# Mutations in a nanobody designed against a Burkholderia kinase

The target was the bifunctional hydroxymethylpyrimidine kinase/phosphomethylpyrimidine kinase of an unclassified Burkholderia, possibly a single domain of it.

Target sequence: MPSNAPPIVLTFGLSDPTGGSGLQADLMTLASMGCHGVSVLTGYTVRDSAACDEVTGLDPDVVAAQARMLLEDMPVAAFKIGAATRAEVVSAIAEVVADYDGVPLVLAPDFTLDDEHVLDRKST

Starting nanobody, numbered sequentially along the chain: QVKLEESGGGLVQAGGSLRLSCAASERIRGVFGKAWFRQAPGAEREFVAVIRYFSGSTYYADSVKGRFTISRDNAKVTVYLQMNNLKREDTAVYFCAVFKGYREDYEPDDVDYWGQGTQVTVSS

Backbone model:
């Protein structure tokens, strides 16, 4: 094995400016695990530690473009998918991931608002 | 090898309508948008319309807004251009085009796949 380079993990998620969740938390967690985290922004939040005033989702075509740019450049070892925001964004992520079979997928314990009996909860 | 096939061109009187179709011979990975361009005799190819792959958002050249409509089938395989109220200045070879990766400007030099073109001729 010629490489001791850290495995590259691509995480999809929202920007959380508090660092307590979303892309910021993912990247810090991946670094603590000895991984090289790379990220795809799916949207952003305007929030503090107690409350979230705004969630803004990105164009799903832009989400897909971010991911493909990274995937064509570097050997991603795993995907991590965070909170789902909209069906079109989920579809874009799913189609991109499907083009890279053999790359394991890690899901955070998140739920969508569209599930009839499921409420949002924060991942640990 | 990917081939884009246009159909639906022909001769039409001014004020008339035509519908162009374009389909790829096989699935194209990483599509950002599917577009129509046109080239009049002695002119450069010019942008006509684009539909983004995931969102379905559409953008048009000013010269065709309100007269032309780009659309697609449910499977996102076939893209259409409905051309209404045709004018003599719409006479051109119309080309199907595919963009991969993010674009704000839809320039001919950035097209990843071109069709062979279909002639549209508008007579008085």

All structures and binding outcomes described here came from computational prediction, and none was measured.

## Y102L

Y102L, in CDR3, gave a predicted gain and was carried forward. The binder's Tyr102 had rested against target Val62, whereas leucine only grazed Val62 and Ala65. Elsewhere, binder Arg29 exchanged its salt bridge to target Asp99 for one to Glu72. An aliphatic side chain may suit this small nonpolar patch of helix, although such light contact left the gain only partly explained.

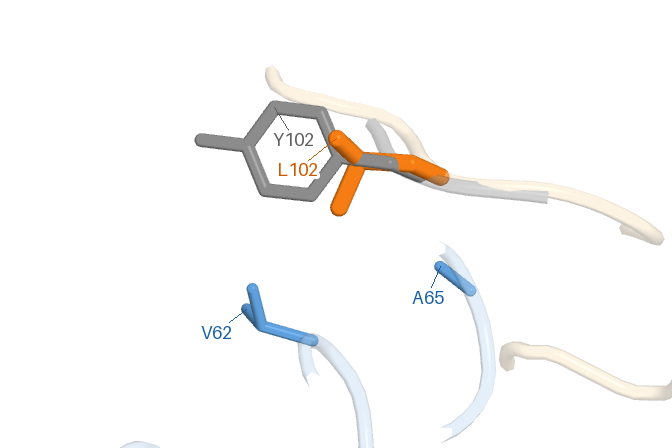
Y102L beside target Val62 and Ala65, with the old side chain in gray, the new one in orange and target residues in blue. Each close-up shows one of several predicted models, with close polar atoms joined by dashes; a bond that most other predictions lack is treated as absent in the text.

## R52K

R52K, in CDR2, was predicted to be advantageous, and Y102L+R52K became the parent sequence. Arginine had formed a salt bridge with target Asp59 and lain against Asp61; in this model, lysine kept only the Asp61 contact. Binder Phe32 moved from target Asp61 to Ala64, Ala65 and Arg68, while binder Tyr53 lost a backbone hydrogen bond to Asp61. The smaller cationic group may have let Phe32 settle on a more suitable, less polar surface.

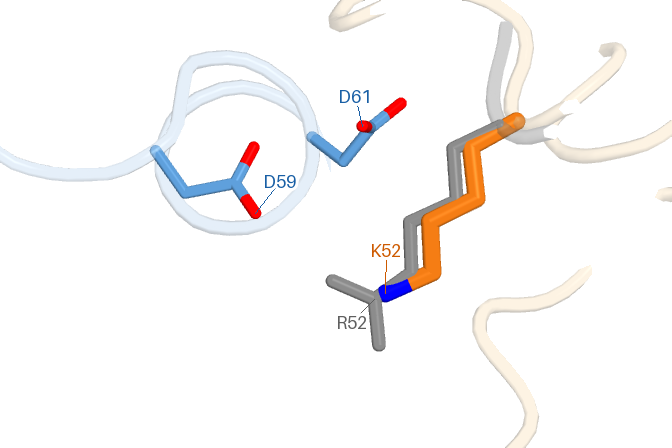
R52K with target Asp59 and Asp61.

## F54L

A large predicted loss followed F54L in CDR2. The binder's Phe54 had nestled among target Pro60, Asp61, Ala64, Ala92 and Glu95, with a backbone hydrogen bond to Asp61. The leucine variant could not be placed reliably on the target. Hydrophobicity alone was apparently insufficient, and a broad, flat ring may have been needed to span these two helical segments.

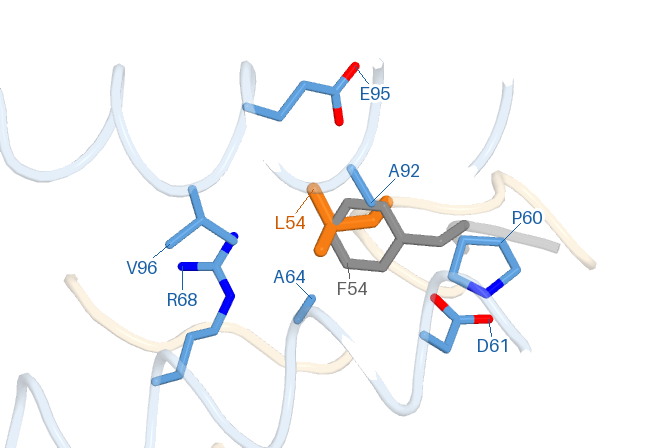
F54L among target Pro60, Asp61, Ala64, Arg68, Ala92, Glu95 and Val96.

## R27F

R27F, in CDR1, was predicted to be highly damaging. The binder's Arg27 had made salt bridges with target Glu95 and Asp99, despite lying near the positively charged Arg68. With phenylalanine, no dependable binding arrangement emerged. A neutral ring cannot pair with carboxylates, and that loss probably outweighed any relief from repulsion by Arg68.

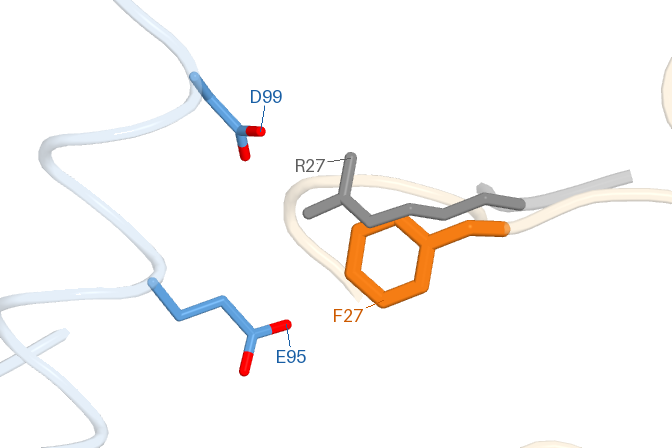
R27F, overlaid on the parent's pose, with target Glu95 and Asp99.

## L102G

The CDR3 mutation L102G produced a large predicted loss. In the current parent sequence, binder Leu102 sat against target Val62 and Ala65, but the glycine variant had no well-defined position on the target. Removing the side chain presumably uncovered this nonpolar patch, and the added backbone flexibility may also have loosened the loop.

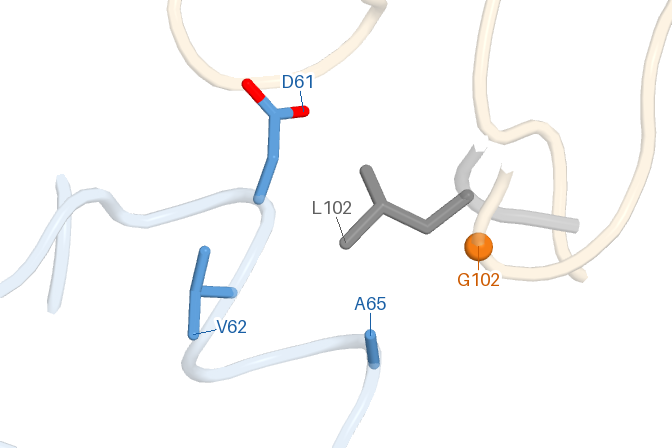
L102G, superposed on the parent's pose, near target Asp61, Val62 and Ala65.

## L102I

L102I was predicted to be very harmful, although it only exchanged one isomer for another. Leucine's contacts with target Val62 and Ala65 gave way to an uncertain model of the complex. Isoleucine is similarly hydrophobic but branches closer to the backbone, which could have altered the loop or the reach of the side chain. The contacts did not settle the cause.

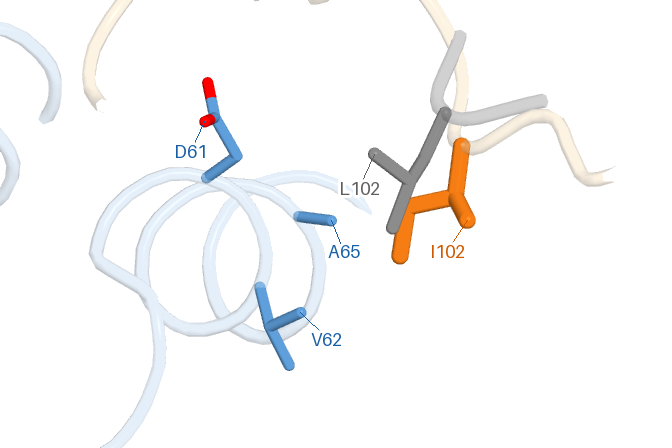
L102I next to target Asp61, Val62 and Ala65.

## L102K

L102K brought a severe predicted loss, so Leu102 stayed in the parent sequence. The lysine variant could not be docked with any certainty. A flexible, charged side chain was probably a poor substitute for leucine against target Val62 and Ala65, and the nearby acidic Asp61 evidently did not compensate.

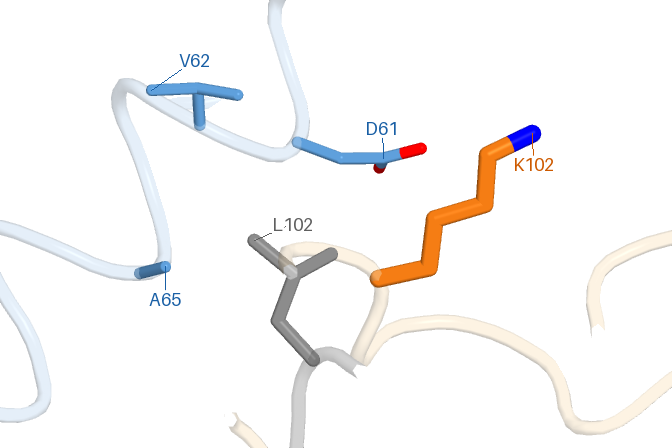
Target Asp61, Val62 and Ala65 around the L102K mutation.

## F54R

In CDR2, F54R was predicted to be strongly damaging. The binder lost the ring that had lain between target Pro60, Ala64 and Ala92, and its placement became unreliable. Although target Asp61 and Glu95 bordered the site, a positive charge did not make up for the ring. This suggested that shape and nonpolar surface mattered more here than charge complementarity.

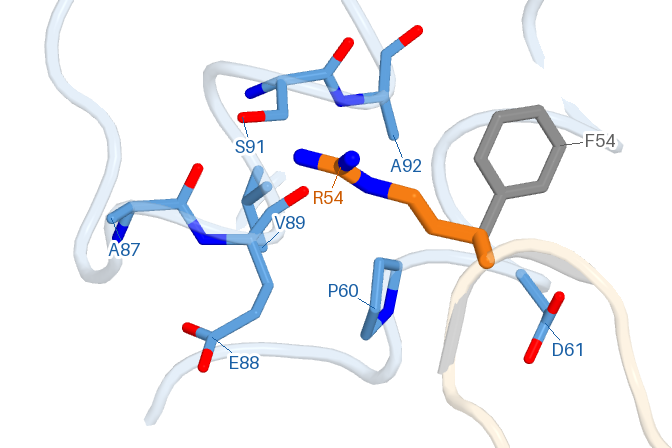
F54R, laid over the parent's pose, with target Pro60, Asp61, Ala87, Glu88, Val89, Ser91 and Ala92.

## Y53G

For Y53G, also in CDR2, the predicted loss was large. The binder's Tyr53 had both leaned on target Glu95 and hydrogen-bonded to it. Glycine offered no side chain for either role, and the variant yielded no trustworthy complex. Greater flexibility immediately beside binder Phe54 may have added to the cost.

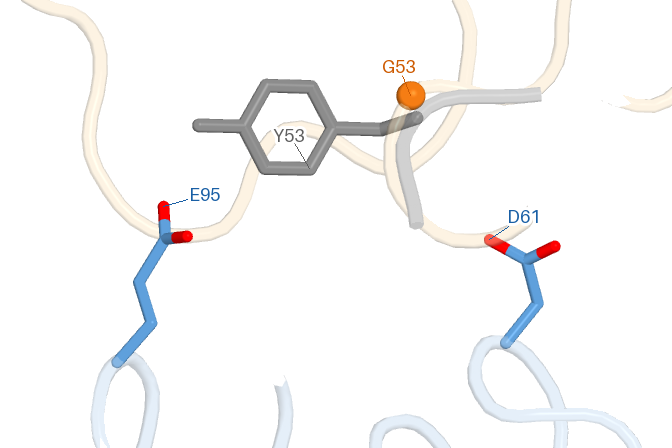
Y53G, mapped onto the parent's pose, with target Asp61 and Glu95.

## R29Y

The CDR1 mutation R29Y was predicted to be markedly harmful. Binder Arg29, although close to the like charge of target Arg68, had formed a salt bridge with Glu72. It had also lain against target Asp99 and Tyr100, hydrogen-bonding to Tyr100 and to the Asp99 backbone. The tyrosine variant had no secure binding mode, probably because a rigid, neutral ring could reproduce neither the charge nor the several hydrogen-bond donors of arginine.

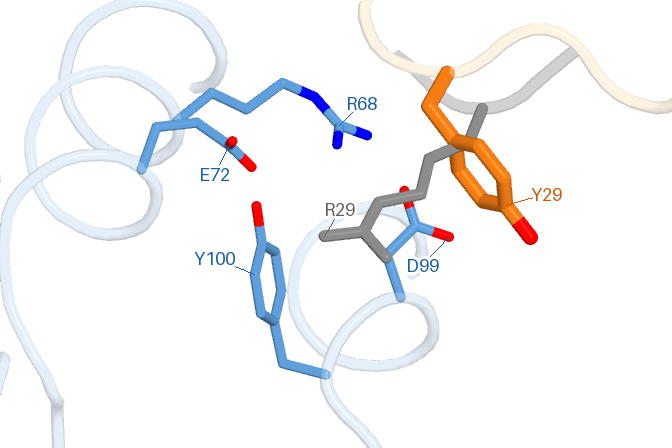
R29Y amid target Arg68, Glu72, Asp99 and Tyr100.

## F54Y

F54Y, in CDR2, gave a predicted gain, making Y102L+R52K+F54Y the parent sequence. Tyrosine retained the phenylalanine contacts with target Pro60, Asp61, Ala64, Ala92 and Glu95, together with the backbone hydrogen bond to Asp61. It also reached target Val96 and formed a hydrogen bond with Arg68. The mutation thus preserved the ring that leucine and arginine lacked, while its hydroxyl plausibly supplied a polar anchor at the far edge of the site.

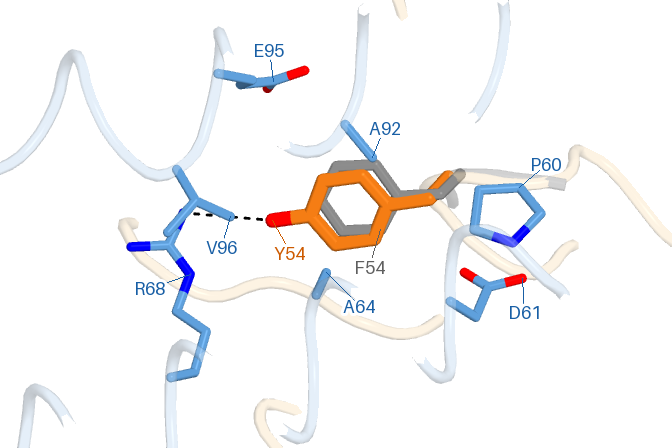
F54Y surrounded by target Pro60, Asp61, Ala64, Arg68, Ala92, Glu95 and Val96.

## S55L

At the adjacent CDR2 position, S55L was predicted to be severely damaging. The binder's Ser55 had touched target Pro60 and engaged Asp61 through both backbone and side-chain hydrogen bonding. With leucine, the binder's position was left unresolved. The larger side chain lacked a hydroxyl and may have crowded the close approach of the loop to Asp61.

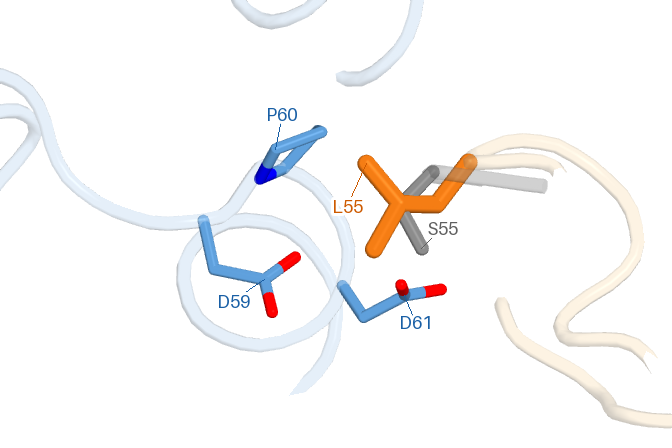
S55L, overlaid on the parent's pose, beside target Asp59, Pro60 and Asp61.

## Y53K

Y53K led to a large predicted loss. Lysine might in principle have paired with target Glu95, the partner of binder Tyr53 in CDR2, but no convincing complex was obtained. Taken with Y53G, this suggested that the position depended on tyrosine's combination of ring surface and hydrogen bonding, which an opposite charge alone did not replace.

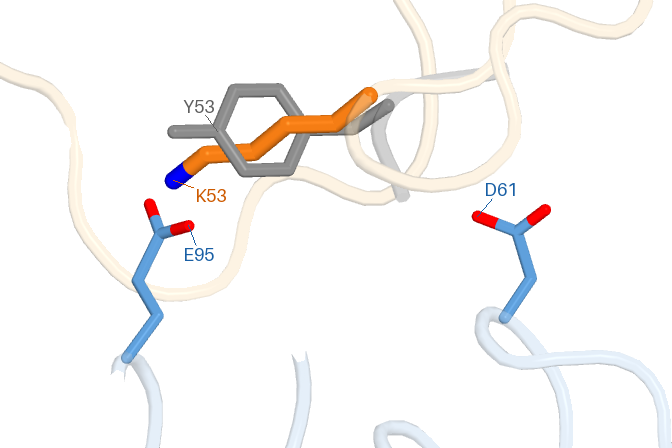
Y53K, superposed on the parent's pose, near target Asp61 and Glu95.

## Y54D

Y54D was predicted to be highly harmful. The broad contacts of binder Tyr54, extending from target Pro60 to Val96 and including the Arg68 hydrogen bond, were replaced by an unreliable model. Aspartate was probably too short to fill the site and would have brought a negative charge near target Asp61 and Glu95. Like leucine and arginine, it lacked an aromatic ring.

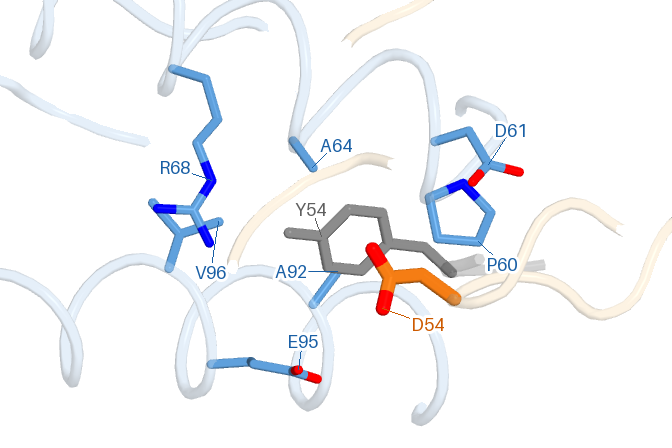
Y54D with target Pro60, Asp61, Ala64, Arg68, Ala92, Glu95 and Val96.

## K52R

K52R, which restored the original CDR2 residue, caused a large predicted loss. In this parent sequence, binder Lys52 did form a salt bridge with target Asp59 as well as touching Asp61, and arginine did the same. The differences lay elsewhere. Binder Phe32 left target Ala64, Ala65 and Arg68 for Asp61, binder Tyr53 regained its backbone hydrogen bond to Asp61, and binder Tyr54 added a hydrogen bond to Glu95.

The movement of Phe32 mirrored that seen with R52K. Both comparisons therefore suggested that lysine acted indirectly, through the seating of Phe32, and that additional hydrogen bonds need not improve an interface.

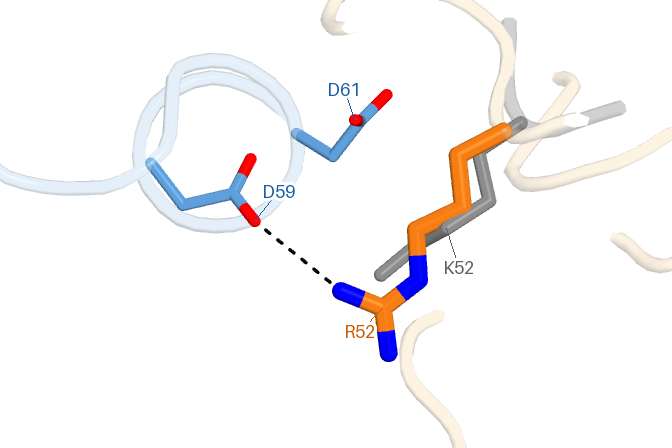
K52R beside target Asp59 and Asp61.

## R27L

R27L, in CDR1, was predicted to be very damaging. The salt bridges from binder Arg27 to target Glu95 and Asp99 disappeared, leucine made no persistent contact with the target, and the nanobody adopted a different pose. Since phenylalanine had also fared poorly here, the charge pairing probably helped to set the binder's orientation.

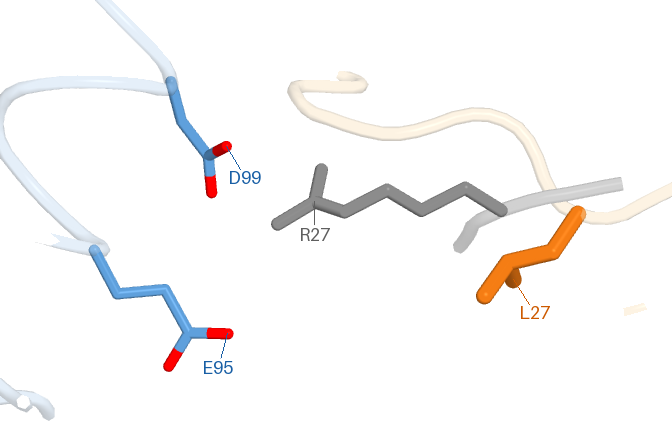
R27L with target Glu95 and Asp99.

## The final design and the target's preferences

The best design was Y102L+R52K+F54Y. It showed a large predicted gain over the starting nanobody, with moderate confidence in the modelled interface.

Final sequence: QVKLEESGGGLVQAGGSLRLSCAASERIRGVFGKAWFRQAPGAEREFVAVIKYYSGSTYYADSVKGRFTISRDNAKVTVYLQMNNLKREDTAVYFCAVFKGLREDYEPDDVDYWGQGTQVTVSS

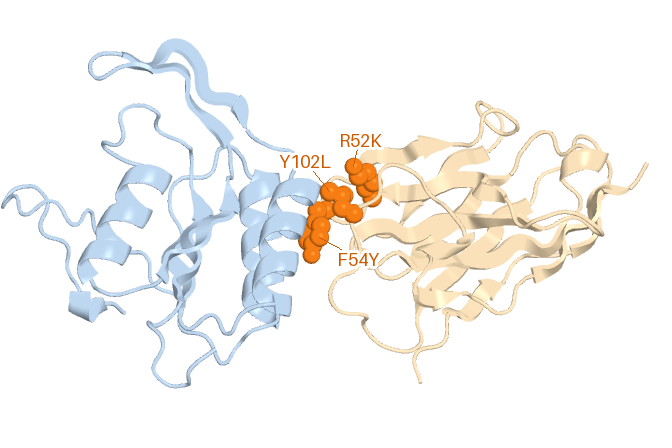
The whole final complex, with the target in pale blue, the binder in pale orange and side chains that differ from the start as orange spheres.

The predictions favored a binder that covered the nonpolar parts of the target's helices and met the surrounding acidic residues with cations and hydrogen bonds. At the centre, binder position 54 called for an aromatic ring among target Pro60, Ala64 and Ala92, preferably tyrosine, which also reached Val96 and Arg68. On either side, the models preferred binder Tyr53 against target Glu95 and the small, polar Ser55 against Pro60 and Asp61.

In CDR1, the predictions favored arginine at position 27, facing target Glu95 and Asp99, and at position 29, facing Glu72, Asp99 and Tyr100, despite the proximity of Arg68. Lysine was preferred to arginine at binder position 52, near target Asp59. That choice coincided with binder Phe32, itself never mutated, resting on target Ala64, Ala65 and Arg68. In CDR3, leucine at position 102 best suited target Val62 and Ala65.

The predictions argued against hydrophobic replacements for the two CDR1 arginines, loss of the ring at binder position 53 or 54, and a bulky nonpolar residue at 55. They also disfavored placing a charge at 53, 54 or 102 merely because an opposite charge lay nearby. Even conservative exchanges, such as isoleucine at 102 or arginine at 52, carried large predicted losses, so side-chain shape appeared to matter alongside chemical class.